Designing a Minibinder for a Hemerythrin-like Protein

A lone proline sits in a loop at the edge of a mostly helical site, where leucines mingle with polar and charged side chains. The site belongs to our target, a hemerythrin-like domain-containing protein from unclassified Candidatus Margulisiibacteriota. All structures and binding effects described here are computed predictions, not measurements.

Target sequence: MMDILQLIKRDHDLVKNALTELKSTTDNTLSKRQDLFETILTELSLHLSTEEDTLYQAFKGKAQVHELLLESLEEHYELESMLDNLSKMPVDQERWIPKLVVLIELLILHAGKEEIKVFQATRDLFNSEQLNEMGRQFELRKNERRTEIKKAA

Starting binder, 70 residues: RLIEMLFHAGLFKLNLLAREIDATDDPDEAAELRRRFRKTYRAVRRYIARNGVTDPEIIELLERLRPYMR

Modelled complex:
């Protein structure tokens, strides 16, 4: 059983690896680029929203993490905005890869800050049983949302 | 937001798949591309119906691309 911090770290690693593969695509592999982008669009968006509904929800109302929560939410907003912009242009447009590179840099900074500062704050606030329960909720909610996306698609 | 983003990405994917269908001579590749096109086209049409999308450019695009459903 993985706790919520282990699950968040796993998601970060999976998305970073997928983004590296996406960045390496060329005009000869545009179908691959499109498929990888749709996967990343889905997985990163599910990760961000599930994090907000589980870990970040648990931060609400706690003065010692209020500023960290607000900063994290702003970073999520910027990541979602970048995903939205990329979704509204052809993957072979000359600025597409440069915009993806900026998204990758923001994700690396966000994930790195989260894995140090947010993880430390989480361990200070919650015991291991609470982290395990949040992990169960994180997996449950993410799978439910994935099913809803599959049905809508 | 995710569903909306997938909708927009899907519109560009249909154009890409149509170009690839036109470009390939391999029957197995063409069949796979058409399967992916049909799946994406149906998803885009469902989104349009559920959300009342009326943008004439989107509607015209989908009508231009309808022959690739075959």
């Amino acid at each position: 059983m993985m706790d919520i911090l282990q699950l968040i770290k796993r998601d970060h690693d999976l998305v970073k690896n997928a983004l590296t593969e996406l960045k390496s695509t060329t005009d000869n592999t545009l179908s691959k680029r499109q498929d990888l982008f749709e996967t990343i669009l889905t997985e990163l968006s599910l990760h961000l929203s599930t994090e907000e509904d589980t870990l970040y929800q648990a931060f609400k109302g706690k003065a010692q993490v209020h500023e960290l929560l607000l900063e994290s939410l702003e970073e999520h907003y910027e990541l979602e905005s970048m995903l939205d912009n990329l979704s509204k242009m052809p993957v072979d447009q000359e600025r597409w890869i440069p915009k993806l590179v900026v998204l990758i840099e923001l994700l690396i900074l966000h994930a790195g800050k989260e894995e140090i500062k947010v993880f430390q704050a989480t361990r200070d606030l919650f015991n291991s049983e609470q982290l395990n329960e949040m992990g169960r909720q994180f997996e449950l909610r993410k799978n439910e949302r994935r099913t809803e996306i599959k049905k809508a698609a | 937001r995710l569903i909306e983003m997938l909708f927009h990405a899907g519109l560009f994917k249909l154009n890409l798949l149509a170009r690839e269908i036109d470009a390939t001579d391999d029957p197995d590749e063409a069949a796979e591309l058409r399967r992916r096109f049909r799946k994406t086209y149906r998803a885009v049409r469902r989104y349009i119906a559920r959300n009342g999308v009326t943008d004439p450019e989107i509607i015209e695009l989908l009508e231009r691309l309808r022959p690739y459903m075959r």

The binder lays its first helix across the site, and its second helix reaches the target's Asp35 and C-terminal end. Each mutant is made from, and compared with, the best design so far, called the working design. Edits always name binder residues.

What does Leu2Tyr + Ala43Tyr do? Leu2 rests against the target's Leu41, Thr42, Ser45, Leu46 and Ile149, while Ala43 grazes target Ala153.

Result: The predicted effect is strongly negative. Tyr43 packs against Ala153, but Tyr2 keeps only Ser45 and Ile149, suggesting that its ring fits poorly where leucine sat.

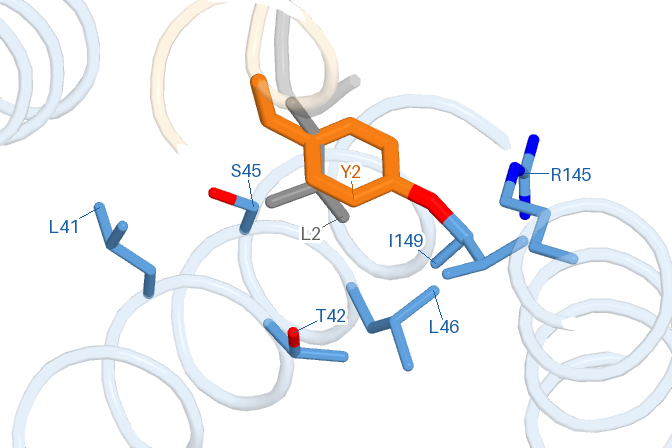
Leu2Tyr near target Leu41, Leu46 and Ile149, with the old side chain gray, the new one orange and target residues blue. Here and below, any dashes link polar atoms that lie close in one sampled model; the text counts only contacts that most of the models share.

How about Ile3Arg + Asn15Glu? Ile3 touches the target's Ile149 and Ala152, and Asn15 has no stable contact.

Result: This mutant is predicted to boost binding and becomes the working design. Arg3 lies against Ile149, and Glu15 makes no lasting contact, so the contacts do not explain the gain.

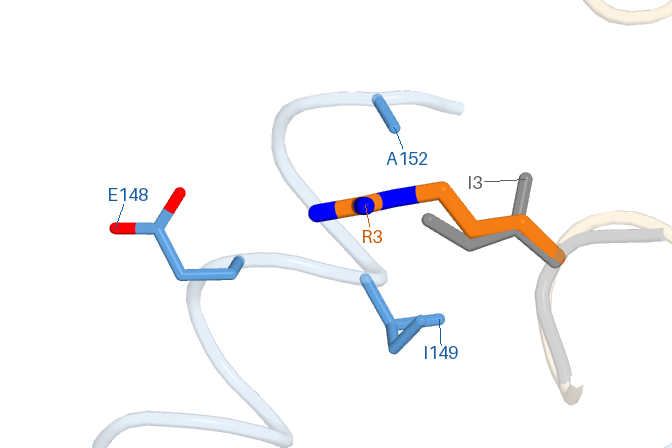
Ile3Arg beside target Glu148, Ile149 and Ala152.

What happens with Leu2Tyr + Phe12Gln? Leu2 occupies the patch around target Leu41, and Phe12 covers target Lys88, Met89 and Pro90.

Result: Predicted binding falls sharply, and no reliable bound arrangement emerges. Tyr2 is a suspect because both poor mutants share it, but Gln12 may contribute.

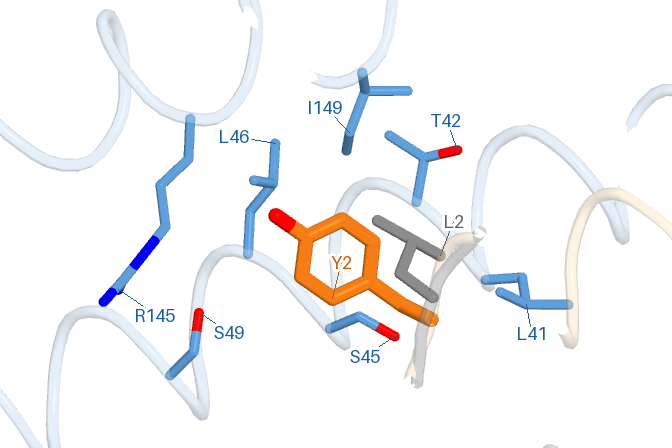
Leu2Tyr among target Leu41, Thr42, Leu46 and Ile149.

Where does Met5Leu + Lys13Trp lead? Met5 touches the target's Leu41, Leu83, Asp84 and Ser87. Lys13 lies against target Gln34 and forms salt bridges with Asp35 and Glu38.

Result: The pair is predicted to diminish binding greatly, and the binder's placement is uncertain. Tryptophan cannot form salt bridges, and leucine is shorter than methionine, so either could be responsible.

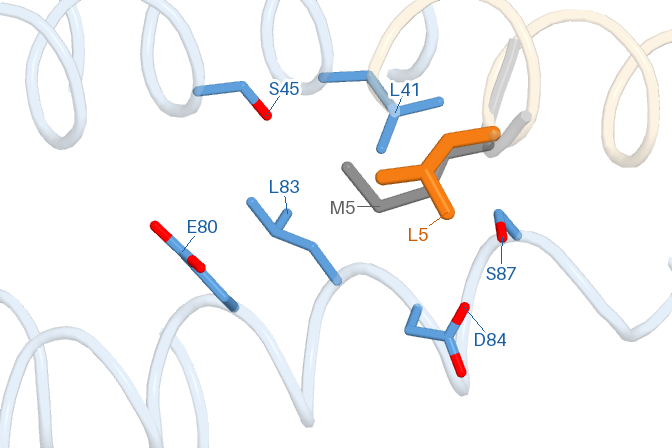
Met5Leu near target Leu41, Leu83, Asp84 and Ser87.

What about Phe12Arg alone? The phenylalanine ring lies over the target's Lys88, Met89 and Pro90.

Result: The predicted effect is positive, and Arg12 joins the working design. It packs against Met89 and Pro90 without forming a salt bridge. Perhaps this edge suits a side chain that offers a hydrocarbon stem to the loop and a polar tip to water.

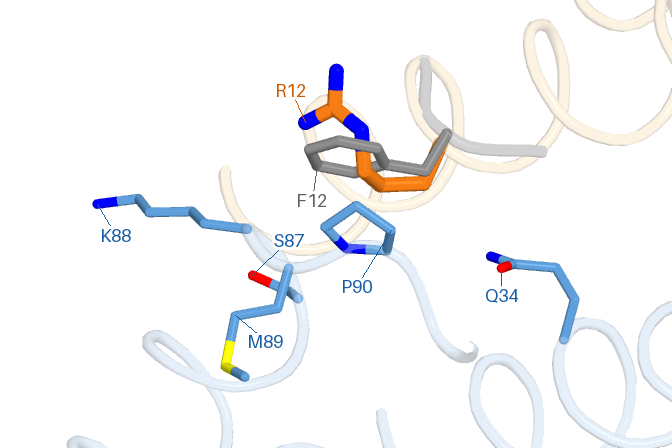
Phe12Arg beside target Lys88, Met89 and Pro90.

How does Leu2Phe + His8Trp fare? Leu2 reaches target Leu46 and its neighbors, while His8 leans on target Lys88.

Result: A large drop in binding is predicted. Phe2 misses Leu46, and although Trp8 adds target Ser87, the binder's Ala9 loses its backbone hydrogen bond to that serine. The bulkier rings may keep the helix from seating closely.

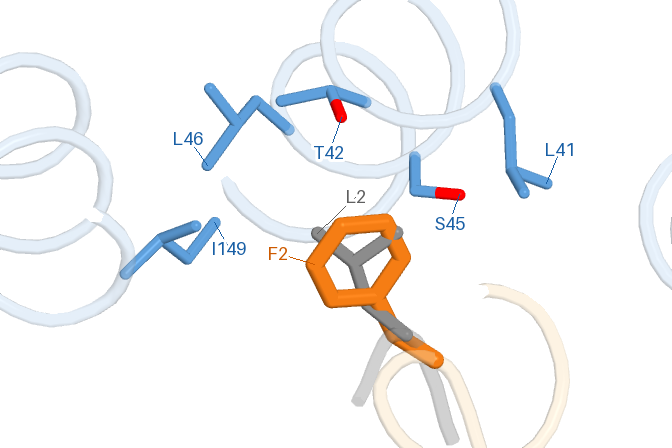
Leu2Phe among target Leu41, Thr42, Ser45, Leu46 and Ile149.

What follows from Glu20Ile + Arg46Lys? Glu20 brushes target Ser31, and Arg46 hydrogen-bonds to the backbone of target Ala153.

Result: The predicted effect is neutral, so the working design stays. Ile20 still skims Ser31, while Lys46 only grazes target Lys151 and Ala152. The binder's Arg50 also loses its bond to the Ala152 backbone. These terminal bonds may matter little, or a new one from binder Arg36 to Ser31 may compensate.

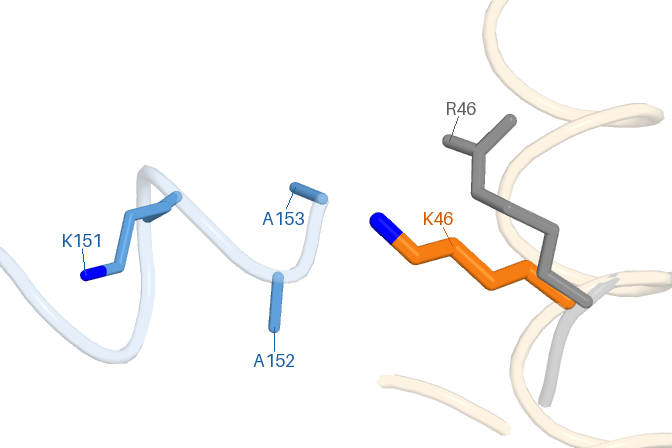
Arg46Lys near target Lys151, Ala152 and Ala153.

Now, what of Met5Ile + Ala9Thr? Met5 contacts the target's Leu41, Leu83 and Asp84. Ala9 touches target Glu38, and its backbone hydrogen-bonds to Gln34 and to the Ser87 backbone.

Result: These edits are predicted to diminish binding. Ile5 misses Leu83. Thr9 keeps the Gln34 bond and packs against target Phe37, Leu41 and Ser87, but the backbone bond to Ser87 disappears. Branching near the backbone may hinder a close approach.

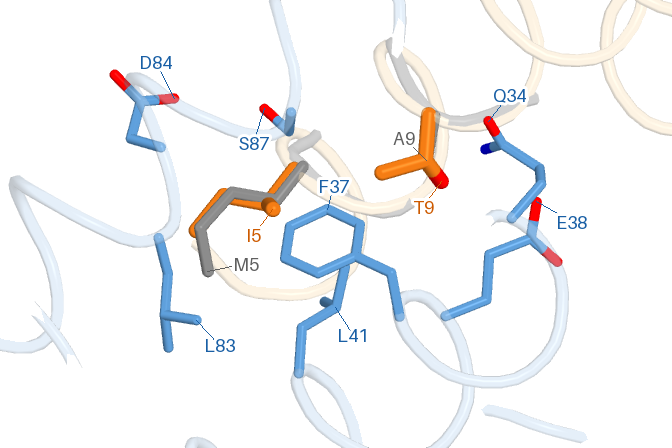
Met5Ile + Ala9Thr with target Gln34, Phe37, Leu41, Leu83 and Ser87.

What would you expect from Leu2Gly + Arg3Trp? Leu2 sits against target Leu41 and Leu46, and Arg3 now touches target Ile149 and Ala152.

Result: The predicted effect is heavily negative. Gly2 barely reaches target Ser45. Trp3 adds target Glu148, and binder Arg1 gains salt bridges to target Glu52 and Glu80, but these apparently cannot replace leucine's packing.

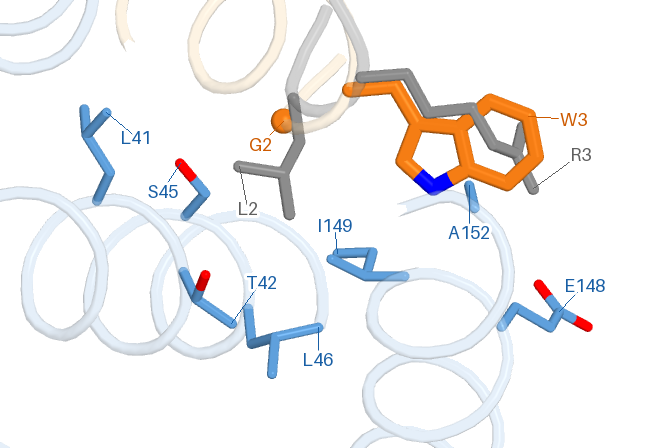
Leu2Gly + Arg3Trp near target Leu41, Leu46, Glu148 and Ile149.

And Ala9Gly + Lys13Arg? Ala9 sits between the target's Gln34, Glu38 and Ser87, while Lys13 pairs with target Asp35 and Glu38.

Result: This mutant is predicted to diminish binding severely. Arg13 preserves the salt bridges, but Gly9 loses alanine's hydrogen bonds, and binder residues 2, 5 and 6 lose contacts with target leucines. Glycine, which tends to destabilize helices, is the likelier cause.

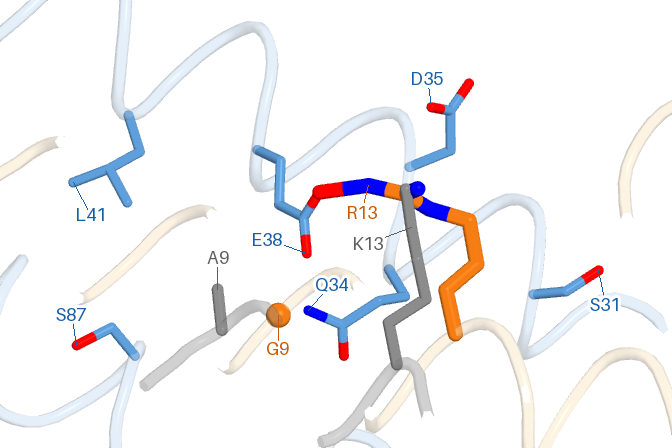
Ala9Gly + Lys13Arg with target Gln34, Asp35, Glu38 and Ser87.

What comes of Met5Asn + Arg36Glu? Met5 reaches target Leu83, and Arg36 forms a salt bridge with target Asp35.

Result: The predicted effect is negative. Asn5 hydrogen-bonds to target Asp84 and Ser87 but misses Leu83. Glu36 puts a negative charge beside Asp35, probably repelling it, and binder Lys13 loses its bridge to target Glu38.

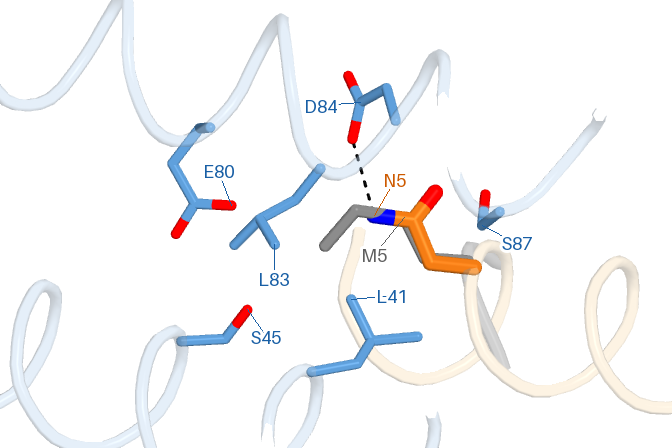
Met5Asn near target Leu41, Leu83, Asp84 and Ser87.

How does His8Arg + Ala9Val compare? His8 touches target Lys88, and Ala9 bonds backbone to backbone with target Ser87.

Result: Binding is predicted to weaken greatly, even though Arg8 gains a salt bridge to target Asp84 and a hydrogen bond to Ser87. Like threonine, Val9 packs against target Phe37 and Leu41 while losing the backbone bond to Ser87. Position 9 seems to have little spare room.

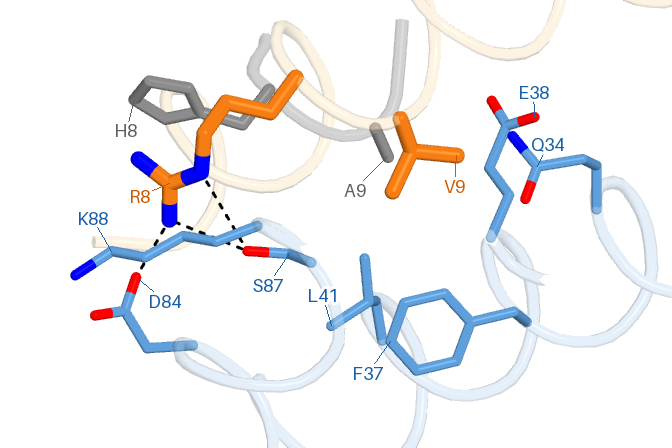
His8Arg + Ala9Val with target Phe37, Leu41, Asp84, Ser87 and Lys88.

What does Arg3Phe + Leu16Tyr bring? Arg3 lies along target Ile149 and Ala152, and Leu16 against target Leu30 and Gln34.

Result: The predicted effect is strongly negative. Phe3 keeps the same partners, and Tyr16 adds target Ser31 and a hydrogen bond to the Val91 backbone. However, binder Ala9, Arg19 and Arg50 lose their links to target Ser87, Asp92 and Ala152, respectively. Accommodating the rings may shift the binder.

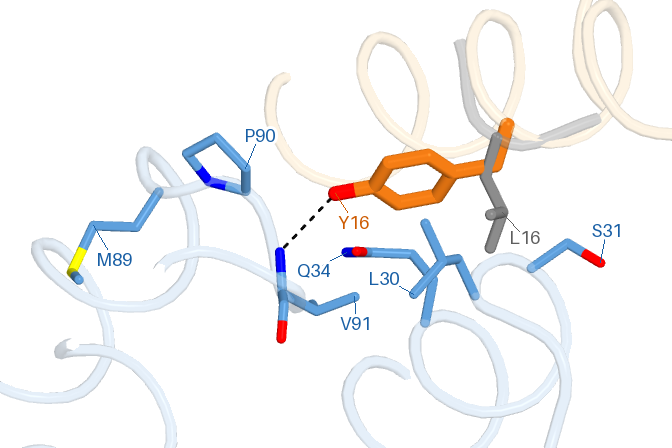
Leu16Tyr among target Leu30, Ser31, Gln34 and Val91.

What about Arg1Tyr + Arg3Gln? Arg1 has no persistent contact, while Arg3 meets target Ile149 and Ala152.

Result: The pair is predicted to diminish binding. Tyr1 packs against target Glu80, and Gln3 keeps only Ile149. Removing positive charge near an acidic surface could be the cost, though the contacts leave this unsettled.

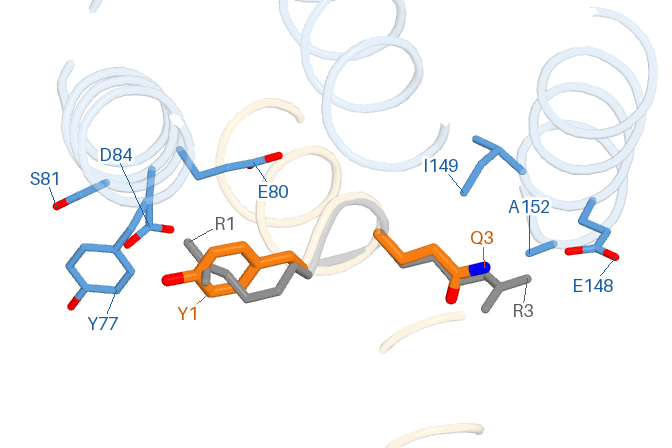
Arg1Tyr + Arg3Gln near target Glu80, Glu148, Ile149 and Ala152.

How does Lys13His + Ala43Val turn out? Lys13 touches target Gln34 and bridges to Asp35 and Glu38, while Ala43 just reaches target Ala153.

Result: This mutant is predicted to boost binding and becomes the working design. His13 gives up the salt bridges but packs against Gln34 and Glu38 and hydrogen-bonds to the latter. Val43 settles against Ala153. A snugger fit at either position could explain the gain.

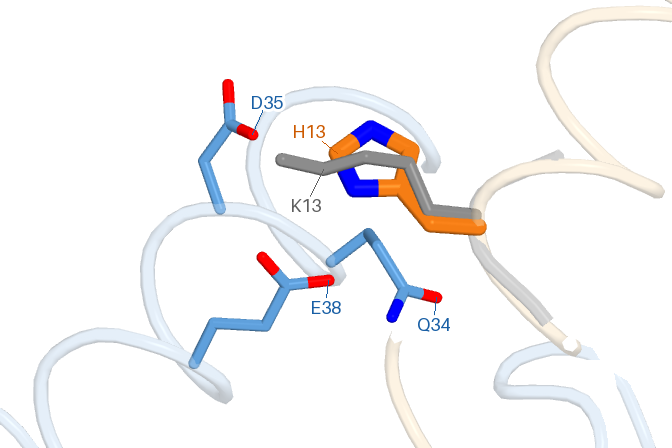
Lys13His beside target Gln34, Asp35 and Glu38.

What happens with Arg12Asn + Arg19Lys? Arg12 lies over target Lys88, Met89 and Pro90, and Arg19 pairs with target Asp92.

Result: Predicted binding is essentially unchanged, and the edits are not kept. Lys19 retains the salt bridge. Asn12 touches Pro90 and hydrogen-bonds to the target backbone at Ser87 and Met89, perhaps offsetting the packing that binder Ala9 and His13 lose against target Glu38.

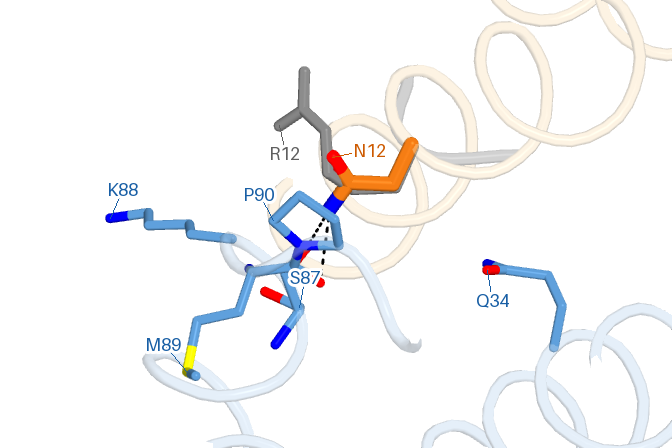
Arg12Asn near target Ser87, Lys88, Met89 and Pro90.

Where does Leu2Asp + Arg12Trp take us? Leu2 contacts the patch around target Leu41 and Leu46, and Arg12 the loop at target Pro90.

Result: The predicted effect is severely negative, with no dependable placement of the binder. A charge against leucines would probably be costly, although the bulky Trp12 may share the blame.

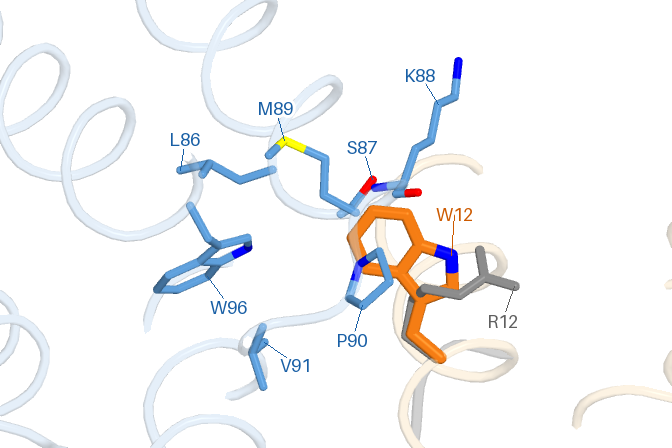
Arg12Trp overlaid on the working design's pose, near target Lys88, Met89, Pro90 and Trp96.

What does Glu20Asp + Arg36Tyr do? Glu20 grazes target Ser31, and Arg36 pairs with target Asp35.

Result: These edits are predicted to diminish binding substantially. Asp20 hydrogen-bonds to Ser31 and Tyr36 to Asp35, while binder Leu16 loses target Gln34. A neutral hydrogen bond may be a poor substitute for the salt bridge.

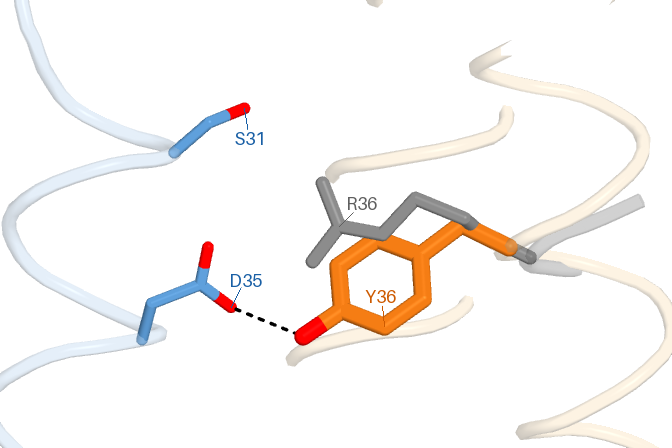
Arg36Tyr beside target Ser31 and Asp35.

And how about Met5Leu + Arg36His? Met5 spans target Leu41, Leu83 and Asp84, and Arg36 bridges to target Asp35.

Result: A large loss of binding is predicted. Leu5 misses Leu83, and His36 hardly reaches Asp35. Both positions appear to need the reach of their original side chains, though the two effects cannot be separated.

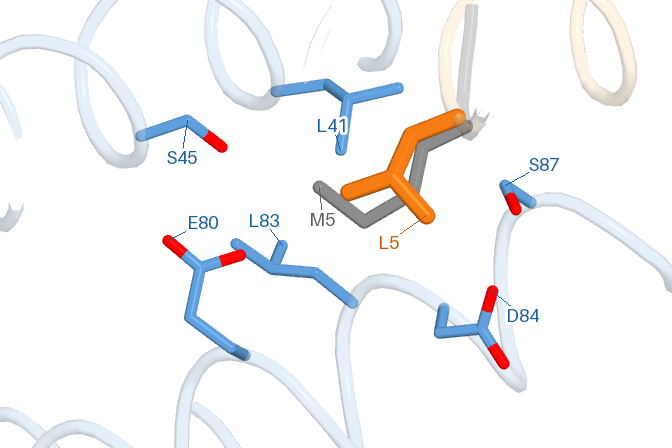
Met5Leu near target Leu41, Leu83 and Asp84.

The best design overall carries Ile3Arg + Phe12Arg + Lys13His + Asn15Glu + Ala43Val. It is predicted to bind far better than the starting design, with a confidently modelled interface.

Final binder: RLREMLFHAGLRHLELLAREIDATDDPDEAAELRRRFRKTYRVVRRYIARNGVTDPEIIELLERLRPYMR

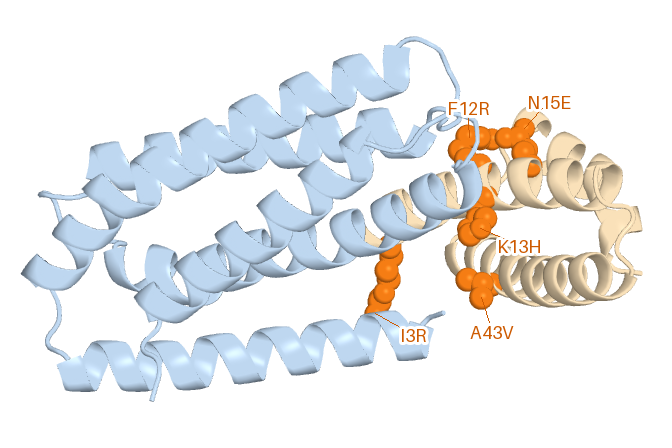
The final complex, with the target pale blue, the binder pale orange and side chains that differ from the start as orange spheres.

What does this target want from a binder? The predictions favor a closely seated first helix, with leucine at position 2 against target Leu41 and Leu46, methionine at 5 reaching target Leu83, and a small alanine at 9 preserving the backbone bonds to target Gln34 and Ser87. Binder Leu6, His8 and Leu16 supply further packing.

Around that core, they favor arginine at 12 over the target's proline loop, arginine at 3 along Ile149, histidine at 13 against Glu38 and valine at 43 against Ala153. Positive charges suit position 36, facing target Asp35, and position 19, facing Asp92. Only Phe12Arg was tested alone, so the other preferences are inferred from paired edits and contacts.

The predictions argue against rings, glycine or an acid at position 2, shorter side chains at 5, glycine or branching at 9, and loss of the positive charge at 36. Added aromatic bulk and extra contacts repeatedly accompany weaker predicted binding when existing packing or backbone bonds are lost.